# Shaping a minibinder against a halobacterial universal stress protein

The target, a universal stress protein from Halobacteria: MAVLVPFDGSVLAKSALFHGGRAAELDGTPLLAATVIPVNNTEYADKKGWITSDEEFDKKRIISRLRQQVEDCVSSAIFEHFSVGRYASSGTMANRLRRVARNRDVTSIFIGSDAAGQALLGTESVGGRVLFEKDCDVAIIRNPVSNLEVDA

The starting minibinder, 69 residues long: SNKKIKALIAKFKYMVKSVRSLKEAQKARKEMLKEYNQYKGQMTKDQKEMAQALLMEIKDHVENYAYLQ

Predicted starting complex, target first:
């Protein structure tokens, strides 16, 4: 059993990680922070703030930066990352998170602004229908936690 | 030609968007793989990556529809 937080490094993703961490602690279960990375998609990485506009795409550097942010937010969190192709759709990225949820017996998902996480919420998609067939709670985090505004 | 490949990629996008069942997804995947293999030698690296993303989408549809059975 585990708590899953789709993580893109945003303020809302950090708030989701904080809230998910509290839930995981209360349940005595692992906390998983998961990032889906479209490899060599520099525009996506720039928009996410994973790189600056002057940087080239470097997957190892991106992973290192995100891992550090997760550890800084909730030191006990397990950081997972998954690579997809440069042109992968949000649906493909969401499907990677669904596989994690299925394989790790995830019982709750805390979703902030992460694009792959937001794509999990599509009720008309076949992927959304798969998620709703599972006993999994979903929390949508819309308010930042003020003490996590280091990156703002 | 480059125009033919662009039309093929647009066709793949439509096929992925339009499937509504396991049988439709399986049929679409089979056709998309056949056409991809037929034309991949005429594709740029960028066009191959685009087509491969669509092939992954249809594969994901097959997986998800099968789960709902």
């Amino acid at each position: 059993m585990a708590v899953l937080v789709p993580f893109d490094g945003s303020v809302l993703a950090k708030s989701a990680l904080f809230h998910g961490g509290r839930a995981a602690e209360l349940d005595g279960t692992p906390l998983l922070a998961a990032t889906v990375i479209p490899v060599n998609n520099t525009e996506y990485a720039d928009k996410k703030g994973w790189i600056t506009s002057d940087e080239e795409f470097d997957k190892k550097r991106i992973i290192s930066r995100l891992r550090q942010q997760v550890e800084d937010c909730v030191s006990s969190a397990i950081f997972e990352h998954f690579s997809v192709g440069r042109y992968a759709s949000s649906g493909t990225m969401a499907n990677r998170l669904r596989r994690v949820a299925r394989n790790r017996d995830v019982t709750s998902i805390f979703i902030g602004s992460d694009a792959a996480g937001q794509a999990l919420l599509g009720t008309e998609s076949v992927g959304g229908r798969v998620l709703f067939e599972k006993d999994c709670d979903v929390a949508i985090i819309r308010n930042p936690v003020s003490n996590l505004e280091v990156d703002a | 030609s480059n125009k033919k490949i662009k039309a093929l990629i647009a066709k793949f996008k439509y096929m992925v968007k339009s499937v509504r069942s396991l049988k439709e997804a399986q049929k679409a995947r089979k056709e998309m793989l056949k056409e991809y293999n037929q034309y991949k030698g005429q594709m740029t690296k960028d066009q191959k990556e685009m087509a491969q993303a669509l092939l992954m989408e249809i594969k994901d549809h097959v997986e998800n529809y099968a789960y709902l059975q």

The site runs from a target loop carrying R86, Y87 and S89, along a helix bearing T92, N95 and the arginines R96, R98, R99 and R102, to a patch formed by V126, R129, V130 and E133. The binder lays its third helix across this largely positive surface. Nothing here is assayed: every structure and every effect on binding is a model's prediction.

## 1. D46→A + M50→K + E63→F

Where does this variant land relative to the starting design? Far below it in predicted binding, with no dependable placement on the target.

In the starting design, binder D46 pairs with target R86 and hydrogen-bonds to Y87, M50 rests on Y87, and E63 pairs with R99 and R102. Removing two acids and adding a lysine plausibly makes a poor match for so many arginines.

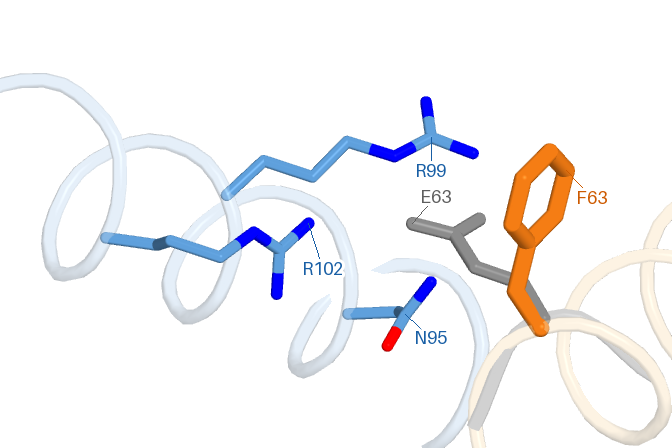
E63→F is overlaid on the earlier pose near target R99 and R102, with the old side chain gray, the new one orange and the target's residues blue. The close-ups each come from a single predicted structure, whose polar contacts are dashed; a bond that most other predictions lack is treated as absent in the text.

## 2. M56→Y + Y67→Q + L68→V

Could you say whether these replacements improve affinity? No, predicted affinity drops sharply, and the pose becomes uncertain.

Binder Y67 lies against target R102 and V130, and L68 against R129, V130 and E133. Glutamine and valine probably cover this patch less well. M56 only grazes target T92 and R96, but a tyrosine there could add its own difficulty.

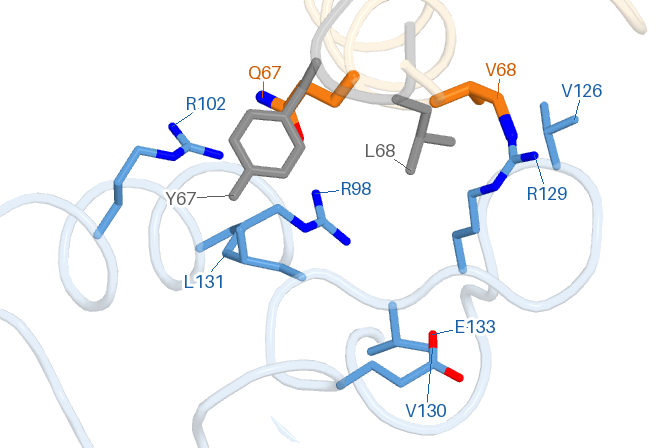
Y67→Q and L68→V are shown with target R102, R129, V130 and E133.

## 3. N2→E + K59→A

Would this pair be worth keeping? Yes, predicted binding improves, and the variant becomes the running best.

Neither position touches the target consistently, before or after, so contacts do not explain the gain. Both replacements make the binder more negative, which may suit the positive site, but their effects cannot be separated.

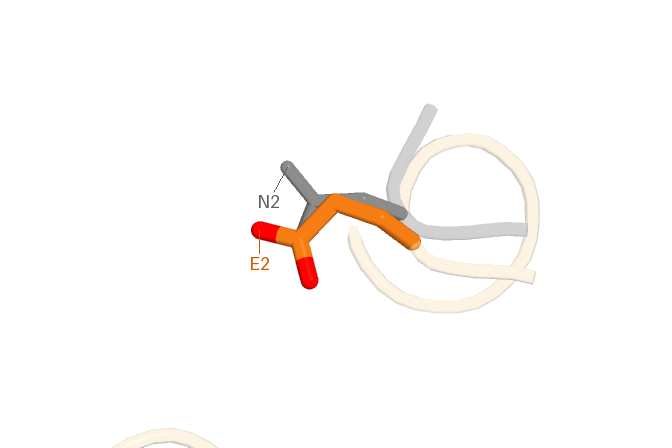
N2→E is shown with no target residue near enough to draw.

## 4. D46→A + E49→Q + D60→N

Where does this variant stand against the running best? Far below it in the prediction, which finds no reliable complex.

Binder D46 and E49 pair with target R86, while D60 forms salt bridges with R96 and R99 and hydrogen-bonds to N95. Glutamine and asparagine nearly preserve the shapes of the acids they replace, so lost charge is a likely cause, although D46→A also removes a side chain that contacts Y87.

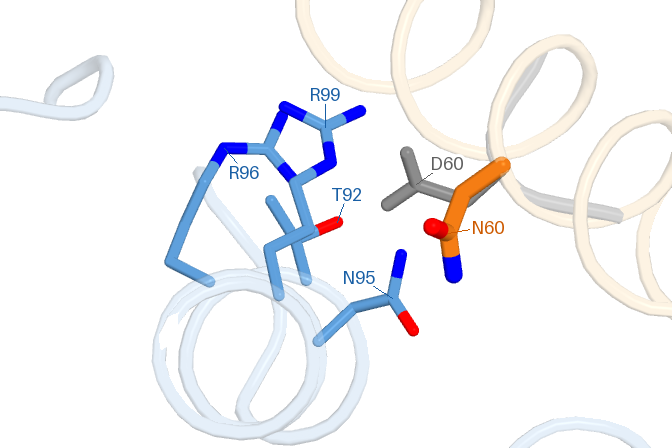
D60→N is overlaid on the earlier pose beside target N95, R96 and R99.

## 5. E49→D + A53→K + D60→T

Does this combination strengthen binding? No, modelled binding falls steeply, leaving no trustworthy pose.

Aspartate keeps the charge of binder E49 but shortens its reach toward target R86. Lysine puts a long, positive side chain where little A53 sits against target Y87, and threonine cannot reproduce the salt bridges of D60. Any of these could contribute.

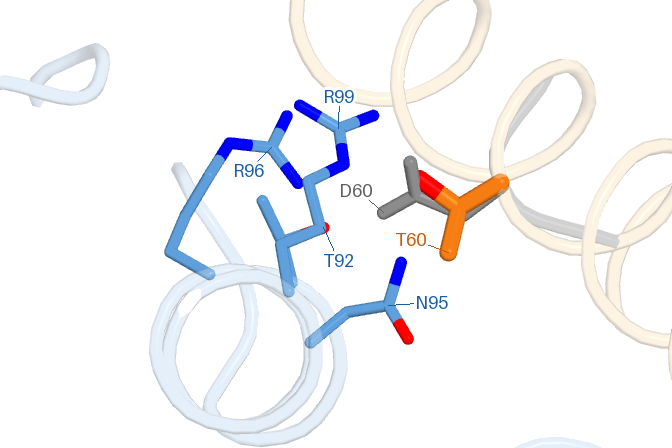
D60→T is overlaid on the earlier pose near target T92, N95, R96 and R99.

## 6. E57→D + E63→A + L68→A

If these were adopted, would binding benefit? No, it is predicted to decline greatly, and the binder's position is unresolved.

The alanines remove the charge that binder E63 offers target R99 and R102, and most of the surface that L68 offers V130. These losses look more serious than shortening E57, which hydrogen-bonds to target S89, though this step cannot confirm that.

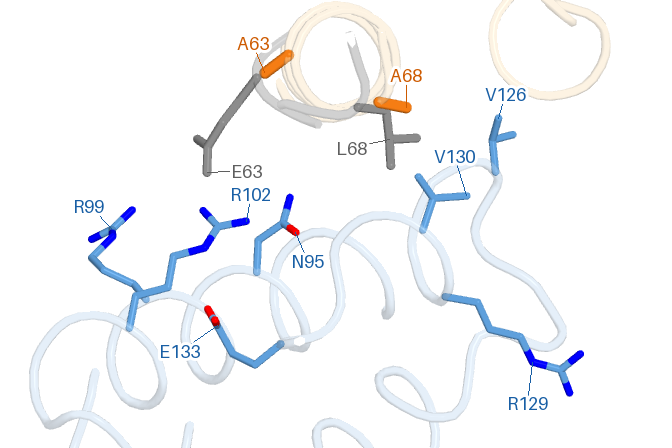
E63→A and L68→A appear with target R99, R102, R129 and V130.

## 7. E49→Y + M50→F + N64→E

How does this variant compare with the running best? Its predicted binding is much weaker, without a credible docked arrangement.

Binder N64 hydrogen-bonds to target N95 while fitting against V126 and V130, a spot that may not suit a longer, charged glutamate. The new aromatic rings could crowd target Y87, and tyrosine gives up the salt bridge from E49 to R86.

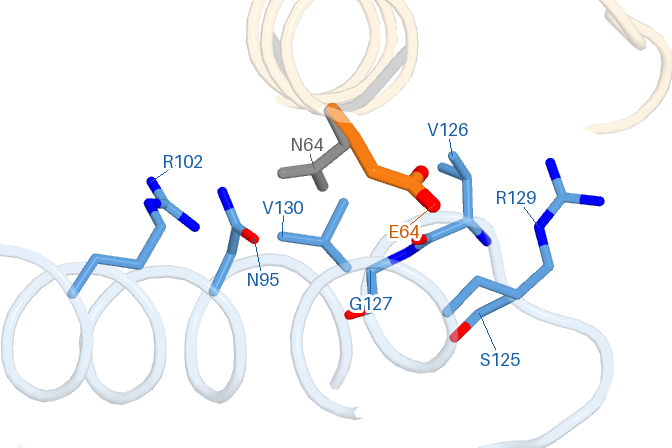
N64→E is overlaid on the earlier pose among target N95, V126 and V130.

## 8. N64→D + Y67→L + L68→A

Would you expect tighter binding from these replacements? The prediction is a large loss, with no settled pose.

Binder N64, Y67 and L68 all touch target V130. Shrinking the latter two while charging the first probably weakens the nonpolar packing at this end of the helix.

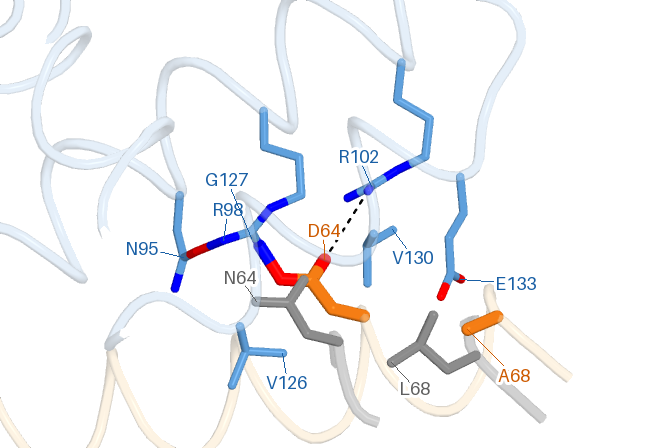
N64→D and L68→A are shown near target N95, V126, V130 and E133.

## 9. Y14→F + E57→S

Is this pair worth adopting? Not especially: predicted binding barely changes, and the running best stays as it is.

Binder position 14, on the first helix, has no lasting target contact with either ring. At 57, the glutamate's hydrogen bond to target S89 gives way to a serine bond to T92, and binder D60 also gains one to T92. A small polar side chain appears to be an acceptable substitute here.

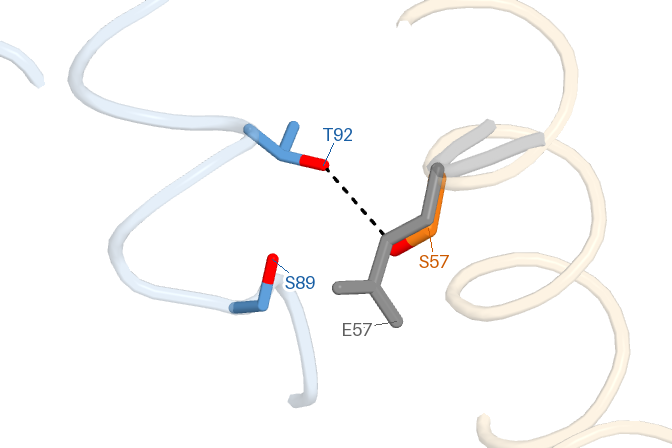
E57→S is shown beside target S89 and T92.

## 10. E57→K + N64→D

Where does this pair leave the design? Far below the running best in computed binding, and without a convincing pose.

Lysine reverses the charge at binder position 57, bringing a positive group toward an already positive site and possibly disrupting the bond to target S89. Aspartate puts a charge where N64 meets target V126 and V130. The step does not separate these liabilities.

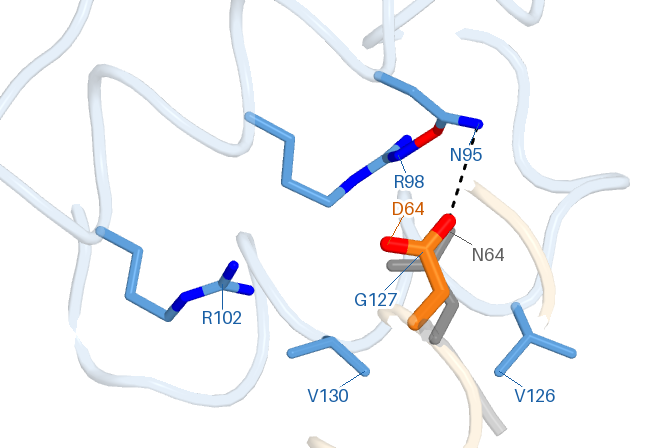
N64→D is shown with target N95, R98, R102, V126 and V130.

## 11. M50→F + D60→F + L68→P

Can you tell whether affinity rises with these replacements? It is predicted to fall heavily, and no reliable placement emerges.

Phenylalanine at binder position 60 sets a bulky, uncharged ring where aspartate engaged target N95, R96 and R99. Proline removes the leucine packing at 68 and may distort the helix end. Any effect of M50→F against target Y87 is masked.

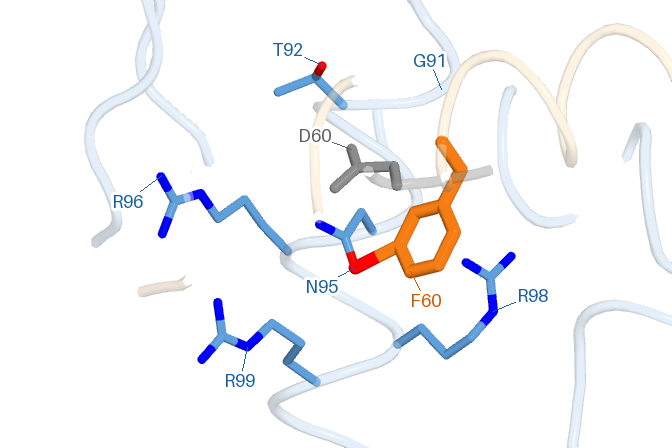
D60→F is shown among target T92, N95, R96 and R99.

## 12. D60→G + N64→D + L68→F

Would these replacements earn their place? No, modelled binding is much poorer, and the complex is uncertain.

Glycine removes the side-chain contacts of binder D60 and tends to loosen a helix. An acid one turn later, at 64, apparently does not compensate in this combination. Phenylalanine keeps 68 nonpolar but may fit target V130 differently from leucine.

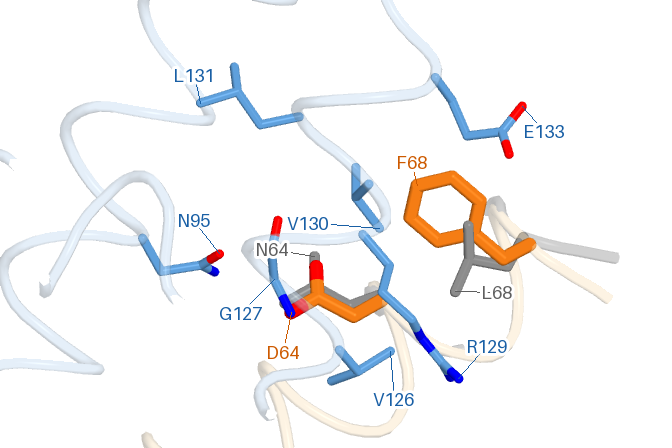
N64→D and L68→F are overlaid on the earlier pose near target N95, V126, R129 and V130.

## 13. E49→D + E57→S + L68→Q

Where does this variant sit relative to the running best? Far beneath it in predicted binding, with its docking in doubt.

E57→S is tolerated in step 9, so suspicion falls on the other two. Shortening binder E49 may weaken its pairing with target R86, and a polar glutamine at 68 is a less natural partner for target V130.

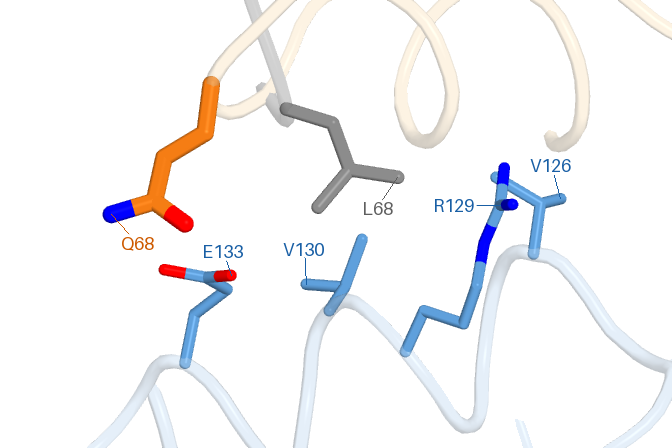
L68→Q is overlaid on the earlier pose beside target R129, V130 and E133.

## 14. M56→V + N64→D + Y65→L

Does affinity improve with this set? No, predicted affinity drops, though the binder keeps a defined pose.

Binder D64 retains the hydrogen bond to target N95 and the contact with V130, and gains salt bridges with R98 and R102, but loses V126. L65 touches V126 as the tyrosine did. M56 rests on target R96 in the running best, whereas valine only brushes T92 and R96. Elsewhere, binder D46 loses its packing on Y87 and D60 its hydrogen bond to N95.

The new salt bridges apparently fail to repay these losses. Still, N64→D does not always abolish the pose, so its companions probably matter in steps 8, 10 and 12.

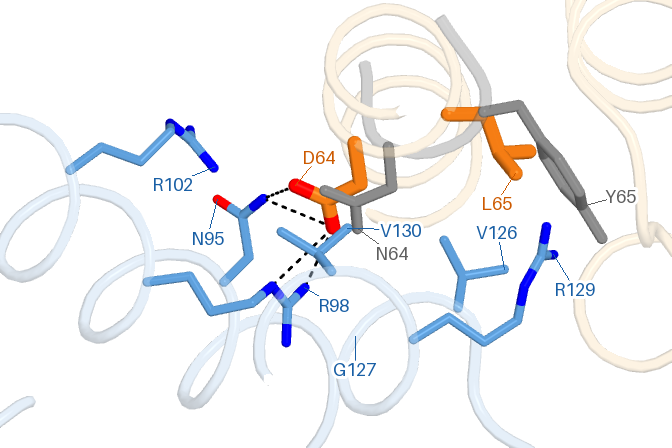
N64→D and Y65→L are shown with target N95, R98, R102, V126 and V130.

## 15. L54→S + M56→Q + E57→S

If this set were adopted, would it be worth keeping? Yes, predicted binding improves, and it becomes the running best.

Binder Q56 hydrogen-bonds to target R96, where methionine only packed. S57 keeps the bond to target S89 and adds T92, which binder D60 now bonds to as well. Position 54 makes no consistent target contact either way.

The richer polar network plausibly helps. Since E57→S brings no clear gain in step 9, the benefit may depend on Q56, S54 or the combination.

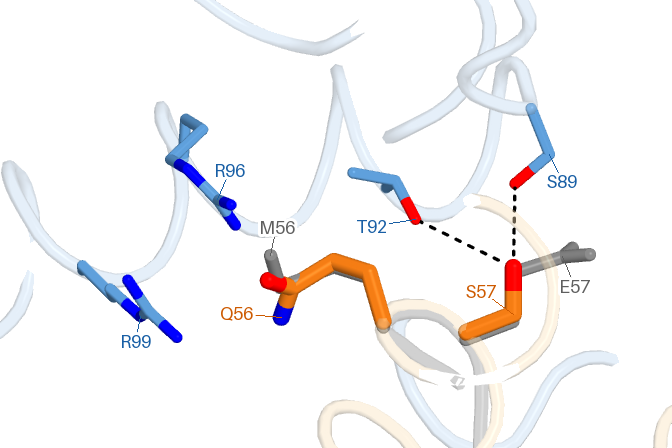
M56→Q and E57→S are shown with target S89, T92, R96 and R99.

## 16. E63→Y + Y65→F + L68→E

How does this variant fare against the running best? Far worse in predicted binding, with no dependable pose.

Tyrosine cannot replace the salt bridges from binder E63 to target R99 and R102. Glutamate at 68 puts a charge where leucine rests on target R129 and V130, near the acidic E133. Y65→F keeps a ring available for target V126 and looks milder, but is not tested alone.

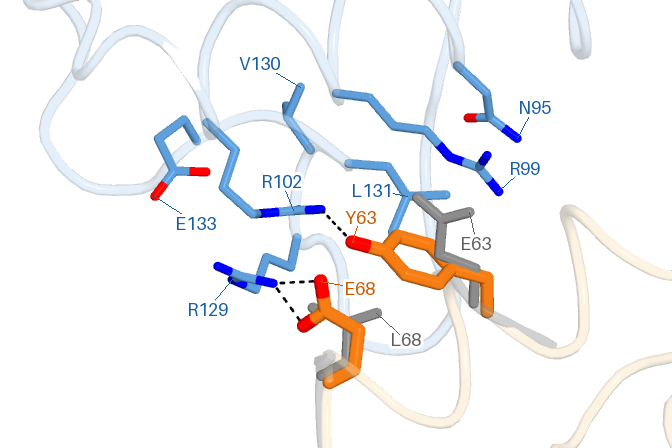
E63→Y and L68→E appear with target R99, R102, R129, V130 and E133.

## What this target wants from a binder

The best design overall comes from step 15 and carries N2→E + L54→S + M56→Q + E57→S + K59→A. It is predicted to bind better than the start, with a confidently modelled interface.

Its sequence: SEKKIKALIAKFKYMVKSVRSLKEAQKARKEMLKEYNQYKGQMTKDQKEMAQASLQSIADHVENYAYLQ

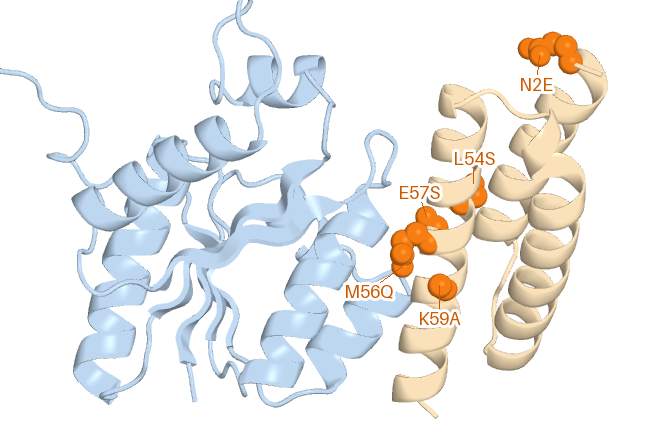
The whole final complex shows the target in pale blue, the binder in pale orange and the side chains that differ from the start as orange spheres.

The predictions favor a binder helix whose chemistry changes along its length. At the target loop, binder D46, E49, M50 and A53 surround Y87, with E49 pairing with R86. In the middle, neutral polar Q56 and S57 hydrogen-bond to target R96, S89 and T92, while acidic D60 and E63 engage R96, R99 and R102. At the far end, binder N64 bonds to target N95 and joins the larger Y65, Y67 and L68 in covering V126 and V130.

The predictions disfavor combinations that strip those acids, add lysine to the binding face, or make the far-end packing residues smaller or more polar. Every variant altering binder E49, D60, E63, Y67 or L68 loses its pose. Because replacements always come in groups, these positions are best treated as likely anchors, with the individual weight of each still unknown.